# Shaping a nanobody against a DUF5110 protein

The target is a DUF5110 domain-containing protein from Bacteroidota, possibly just one domain of it.

Target sequence: MNEISLYAFPDKKESSFDFYEDDGTSLEYRKGSYSVSHITLKAIDDESILEIGGANGEFKGKIANRQWNIIMHVENKPVSVRCNEKLIPDEKYFWDESRKELTISGIIAPAIVKVKR

The site consists mostly of strands, with adjoining loops, and mixes hydrophobic, polar and acidic side chains. The binder is a 120-residue nanobody, numbered sequentially rather than by an antibody scheme.

Starting sequence: QVQLQESGGGLVQAGGSLRLSCAASGSTSSIEDDGWYRQAPGKQRELVAHSSDEILLLYADSVKGRFTISRDNAKNTVYLQMNSLKPEDTAVYYCNAQFNDDDDKRVEYWGQGTQVTVSS

Every structure here, and every gain, loss or tie, is a computed estimate rather than a measurement. Each variant is built on and compared with the baseline, the best design so far.

## Variant 1

Is there any binding benefit from Leu57 to Gln in CDR2?

Prediction: No benefit, no harm. The side chain becomes polar, but neither this variant nor the starting design docks reliably, so there are no contacts to interpret. Leu57 stays.

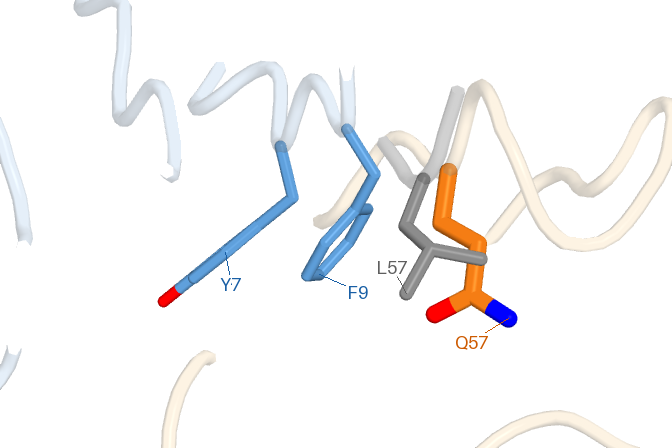
Leu57 to Gln near target Tyr7 and Phe9, with the old side chain gray, the new one orange and target residues blue. Dashes in these pictures mark polar contacts in a single prediction; the text counts only contacts that most of the models share.

## Variant 2

What does Leu58 to Glu in CDR2 do to complex formation?

Prediction: Complex formation is disfavored. The binder's placement remains uncertain, so we can only suspect that charge is unwelcome here. We keep Leu58.

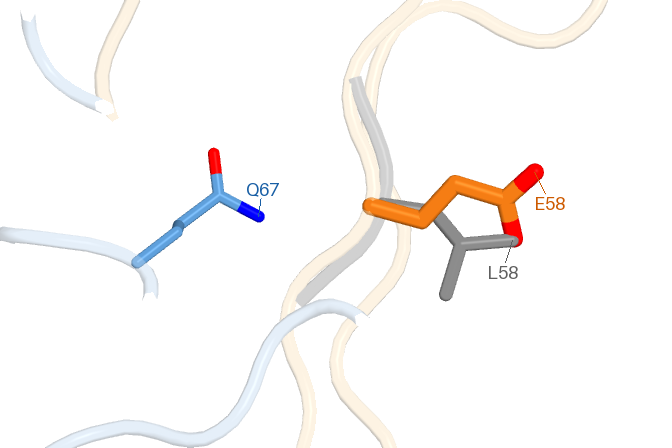
Leu58 to Glu near target Gln67, with the old binder laid onto the new pose.

## Variant 3

Would Glu108 to Arg in CDR3 make binding weaker or stronger?

Prediction: Stronger, most likely. Arg108 makes no lasting target contact, so no specific pairing explains the gain. Reversing the charge may suit the acidic site. This becomes the baseline.

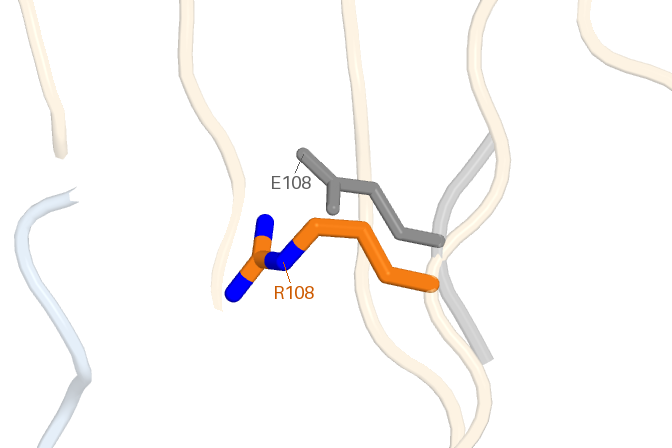
Glu108 to Arg, with no target residue close enough to draw.

## Variant 4

If Ile55 to Tyr and Tyr59 to Thr, both in CDR2, were the only differences from the baseline, would binding remain the same?

Prediction: Yes, roughly. Both positions keep their backbone hydrogen bonds, 55 to target Phe9 and 59 to target Ser5. Such bonds need no particular side chain, which may explain the tolerance. Neither replacement is kept.

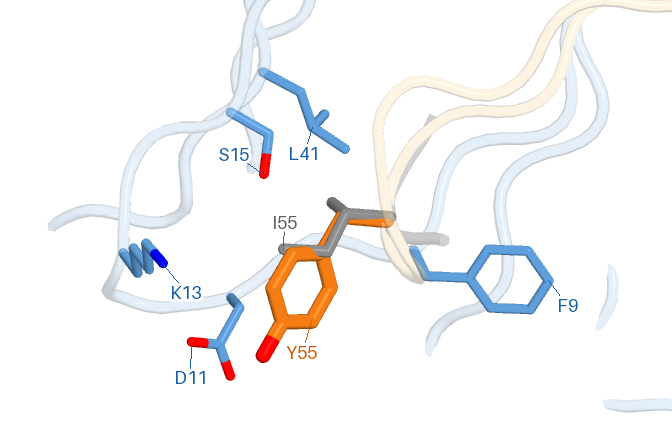
Ile55 to Tyr beside target Phe9, Asp11 and Ser15.

## Variant 5

Does binding gain anything from Ser52 to Gly in CDR2?

Prediction: Yes, a benefit is expected. Serine hydrogen-bonds to target Ser15 and Ser16 and rests against Phe17, while glycine only grazes the latter two. However, binder His50 gains a hydrogen bond to the target's Asp18 backbone. Perhaps removing the side chain lets the loop settle better. Gly52 is carried forward.

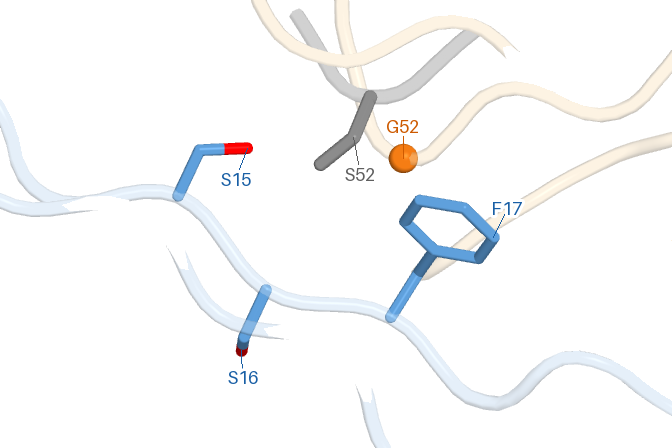
Ser52 to Gly beside target Ser15, Ser16 and Phe17.

## Variant 6

How does complex formation respond to Gly52 to Phe and Leu56 to Tyr in CDR2, with Arg108 to His in CDR3?

Prediction: It is strongly disfavored. In the baseline, Leu56 nestles among target Leu6, Ala8, Phe17, Ile39 and Leu41, and Arg108 lies against target Tyr20. The variant no longer docks convincingly. Crowding by the new CDR2 rings is plausible, but we cannot single out one replacement. All three are dropped.

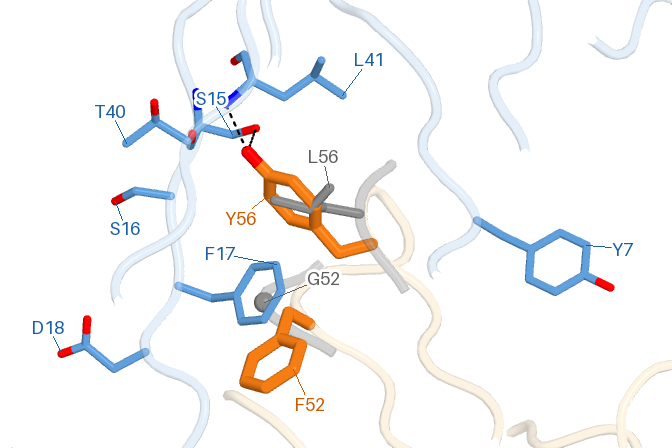
Leu56 to Tyr and Gly52 to Phe near target Ser15, Phe17 and Leu41.

## Variant 7

Would Ile55 to Ala in CDR2, with Asn100 to Tyr and Arg106 to Leu in CDR3, give weaker or stronger binding?

Prediction: Probably stronger. Ala55 sheds isoleucine's packing but keeps the backbone bond to target Phe9. Position 106 loses its salt bridge to target Asp18, and neither new CDR3 residue holds a steady contact. These local changes do not explain the gain. All three join the baseline.

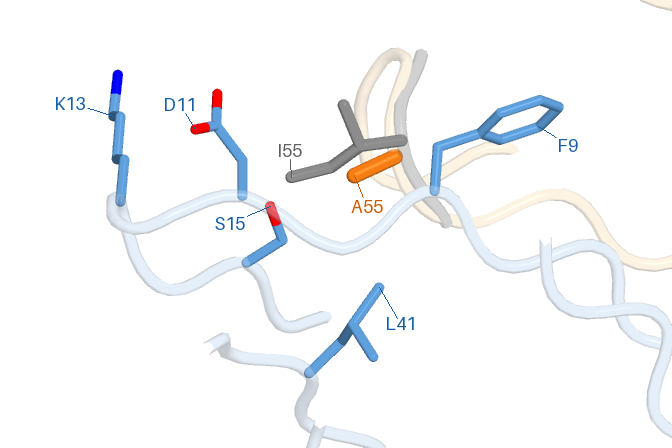
Ile55 to Ala beside target Phe9, Asp11 and Ser15.

## Variant 8

If Tyr59 to Ser in CDR2 were the only difference, would binding stay the same?

Prediction: No, it would decrease. The backbone bond to target Ser5 and the contact with target Tyr7 both survive. Serine may offer too little packing surface, though threonine's tolerance in variant 4 suggests a ring is not essential. Tyr59 stays.

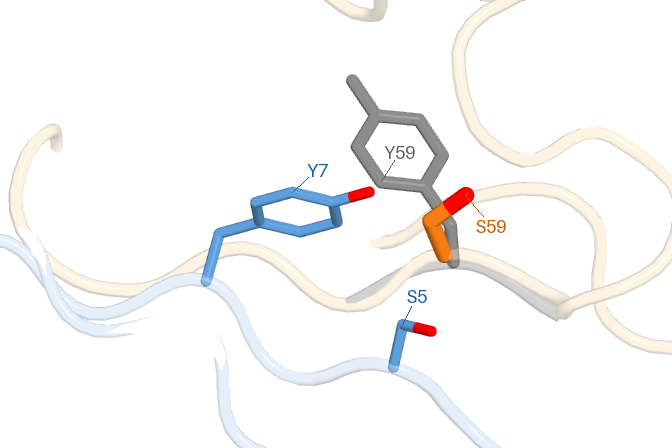
Tyr59 to Ser beside target Ser5 and Tyr7.

## Variant 9

Any binding benefit from Gln98 to Tyr in CDR3?

Prediction: None; it is a modelled liability. Glutamine has no stable contact, and tyrosine merely brushes target Tyr20, while binder Trp110 loses its packing there. The ring may disturb its neighbors for little return. We keep Gln98.

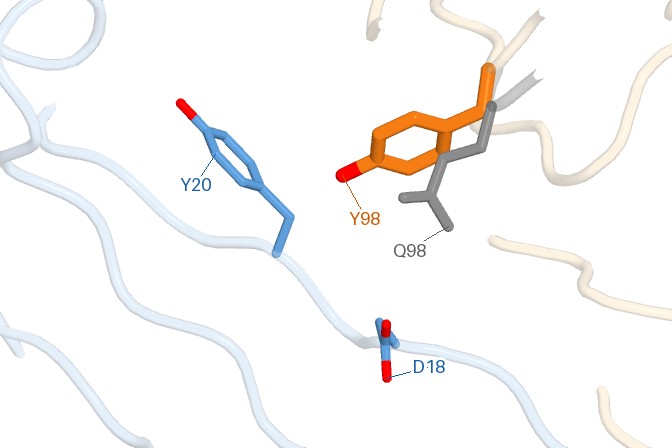
Gln98 to Tyr near target Asp18 and Tyr20.

## Variant 10

What effect should Glu32 to Tyr in CDR1 have on complex formation?

Prediction: Complex formation is favored. Glutamate has no steady partner, whereas tyrosine hydrogen-bonds to target Ser16 and lies against Asp18. Either these contacts or the removal of a negative charge near that aspartate could be responsible. Tyr32 enters the baseline.

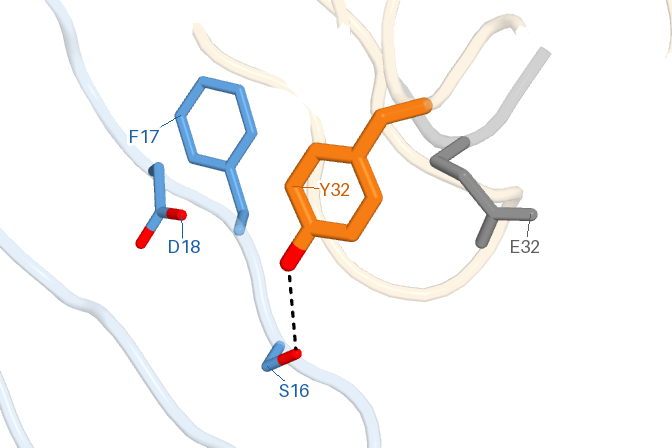
Glu32 to Tyr beside target Ser16, Phe17 and Asp18.

## Variant 11

Would the CDR2 variant Leu58 to Arg bind more weakly than the baseline, or more strongly?

Prediction: Far more weakly, most likely. Leucine sits in a hydrophobic patch formed by target Ile4, Leu6, Phe17, Phe19 and Trp68. With arginine, no dependable binding arrangement emerges. Burying a charge is costly, which could also explain the earlier glutamate result. The baseline stands.

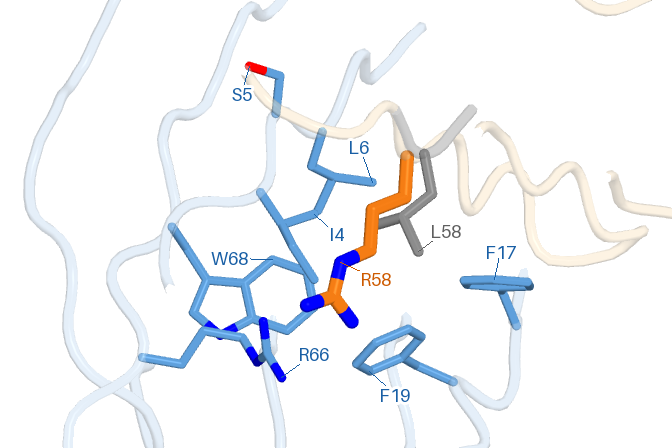
Leu58 to Arg laid onto the earlier design's pose, among target Ile4, Leu6, Phe17, Phe19 and Trp68.

## Variant 12

With only Asp33 to Phe in CDR1 and Leu56 to Phe in CDR2, would binding be unchanged?

Prediction: No, it would decrease. Position 33 loses contact with target Phe17. Phe56 stays in leucine's pocket but trades target Ala8 for Thr40, hinting at an altered fit. Either replacement could be at fault, and neither is kept.

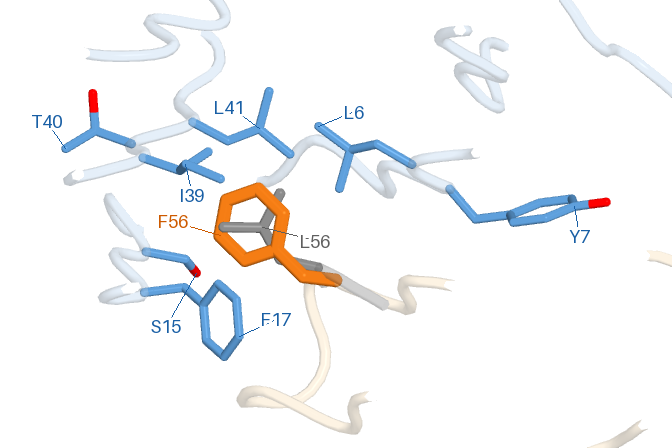
Leu56 to Phe among target Leu6, Phe17, Ile39 and Leu41.

## Variant 13

Is there a binding benefit from Asp33 to Ile together with Leu56 to Trp?

Prediction: None; the pair is a severe liability. Ile33 also loses target Phe17. Trp56 reaches target Leu50 and hydrogen-bonds to Ser15, but binder Lys64 loses its packing on target Tyr7. The bulky ring may displace the binder, though its effect is not isolated. Both are discarded.

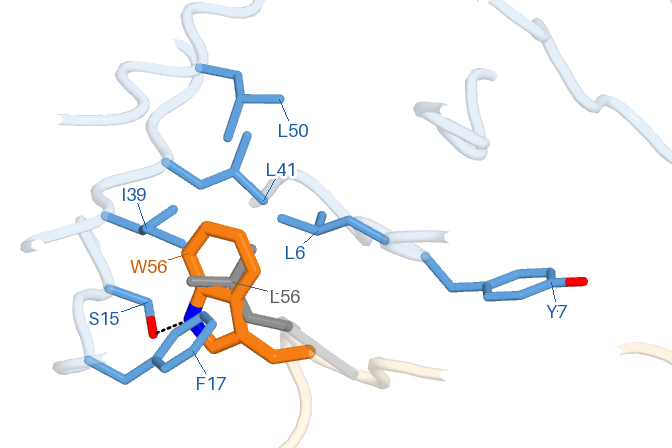
Leu56 to Trp among target Ser15, Phe17, Leu41 and Leu50.

## Variant 14

What does Leu56 to Tyr alone do to complex formation?

Prediction: It is strongly disfavored. Tyrosine adds hydrogen bonds to the backbone of target Ser15 and Leu41 but, like both other rings, loses target Ala8. Here the cost belongs to one replacement, suggesting that the pocket prefers leucine's size and shape to extra hydrogen bonds. Leu56 stays.

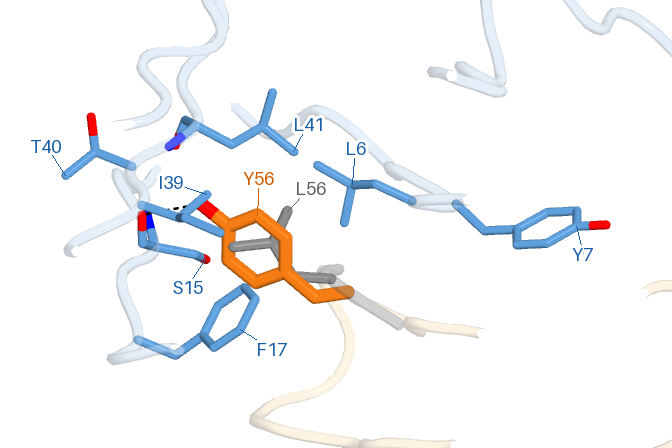
Leu56 to Tyr among target Ser15, Phe17, Ile39 and Leu41.

## Variant 15

Would Asp34 to Met in CDR1 with Leu58 to Val in CDR2 make binding weaker or stronger?

Prediction: Stronger, most likely. Valine touches less of the hydrophobic patch but retains target Phe17 and Phe19. Position 34 has no persistent contact before or after, although losing its charge may help near an acidic surface. We cannot divide the credit, and both are kept.

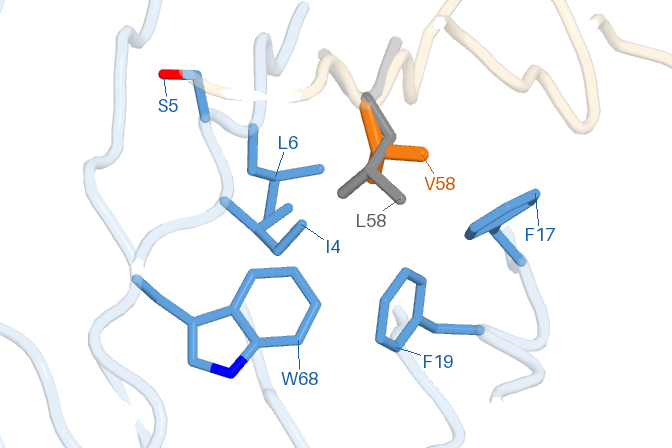
Leu58 to Val near target Phe17, Phe19 and Trp68.

## Variant 16

If Asp33 to Ser in CDR1 were the sole change, would binding remain the same?

Prediction: No, it would increase. Serine preserves the contact with target Phe17 and plausibly eases repulsion from Asp18. Binder Tyr32 gains a hydrogen bond to that aspartate's backbone, and binder Arg108 forms a salt bridge with target Asp22. Ser33 is carried forward.

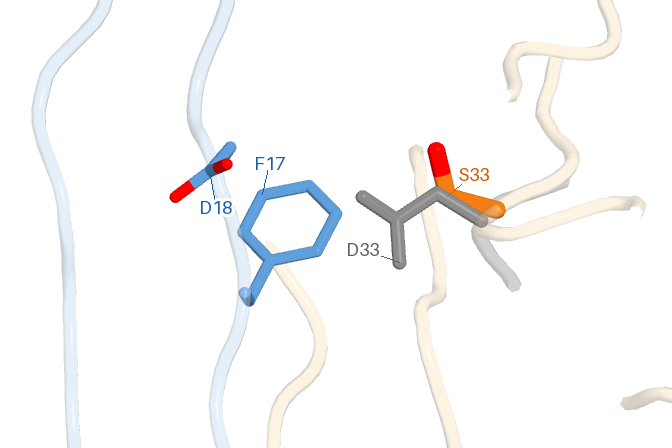
Asp33 to Ser beside target Phe17 and Asp18.

## Variant 17

Does Tyr32 to Arg in CDR1 bring any binding benefit?

Prediction: Neither benefit nor harm. Arginine keeps the hydrogen bond to target Ser16 but loses tyrosine's contacts with Phe17 and Asp18, suggesting that these are dispensable or compensated. Tyr32 remains.

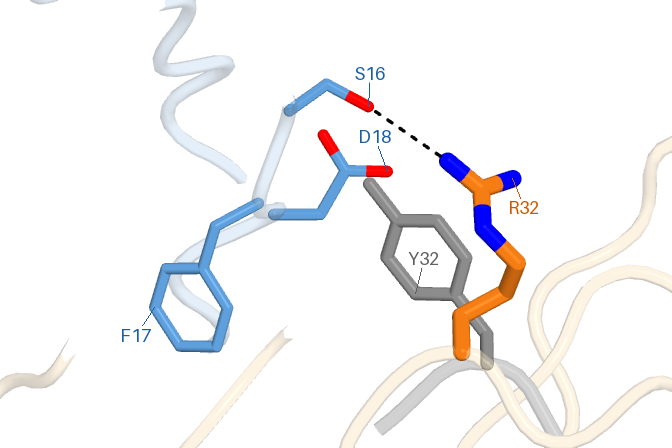
Tyr32 to Arg beside target Ser16, Phe17 and Asp18.

## Variant 18

Would Tyr32 to Val give weaker or stronger binding than the baseline?

Prediction: Probably neither; the two are roughly equal. Valine holds none of tyrosine's target contacts. Since tyrosine, arginine and valine fare alike, the earlier gain probably owes most to removing glutamate. The baseline is unchanged.

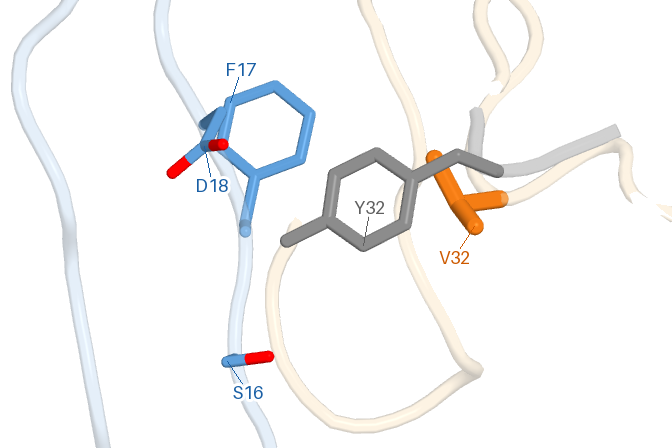
Tyr32 to Val near target Ser16, Phe17 and Asp18.

## What the target wants

The best design is variant 16, predicted to bind far better than the start.

Final sequence: QVQLQESGGGLVQAGGSLRLSCAASGSTSSIYSMGWYRQAPGKQRELVAHSGDEALLVYADSVKGRFTISRDNAKNTVYLQMNSLKPEDTAVYYCNAQFYDDDDKLVRYWGQGTQVTVSS

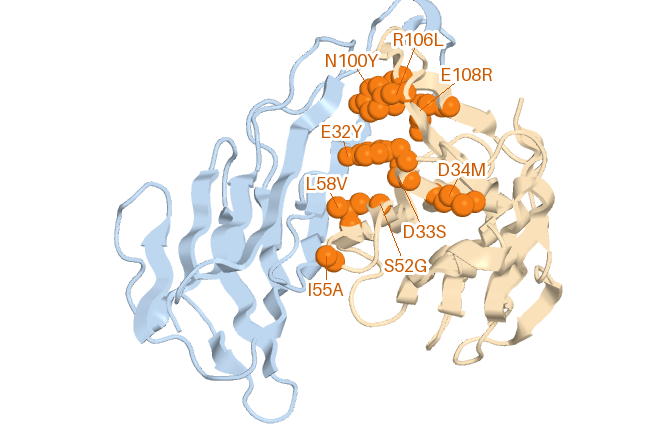
The final complex, with the target pale blue, the binder pale orange and side chains that differ from the start as orange spheres.

The predictions favor an interface built on CDR2, where Ala55, Leu57 and Tyr59 pair backbone to backbone with target Phe9, Tyr7 and Ser5. Around this pairing, they favor leucine at binder position 56, a compact hydrophobic residue at 58 and glycine at 52. Position 55 is permissive, while 59 seems to need more than serine.

In support, the framework's Gln44 and Arg45 hydrogen-bond to target Asp23 and Gly24, and CDR3's Arg108 engages target Tyr20 and Asp22. In CDR1, serine suits position 33, and varied nonacidic residues suit 32.

The predictions argue against aromatic bulk at binder position 56, either charge at 58, tyrosine at 98, and acidic side chains at 32, 33 and 108.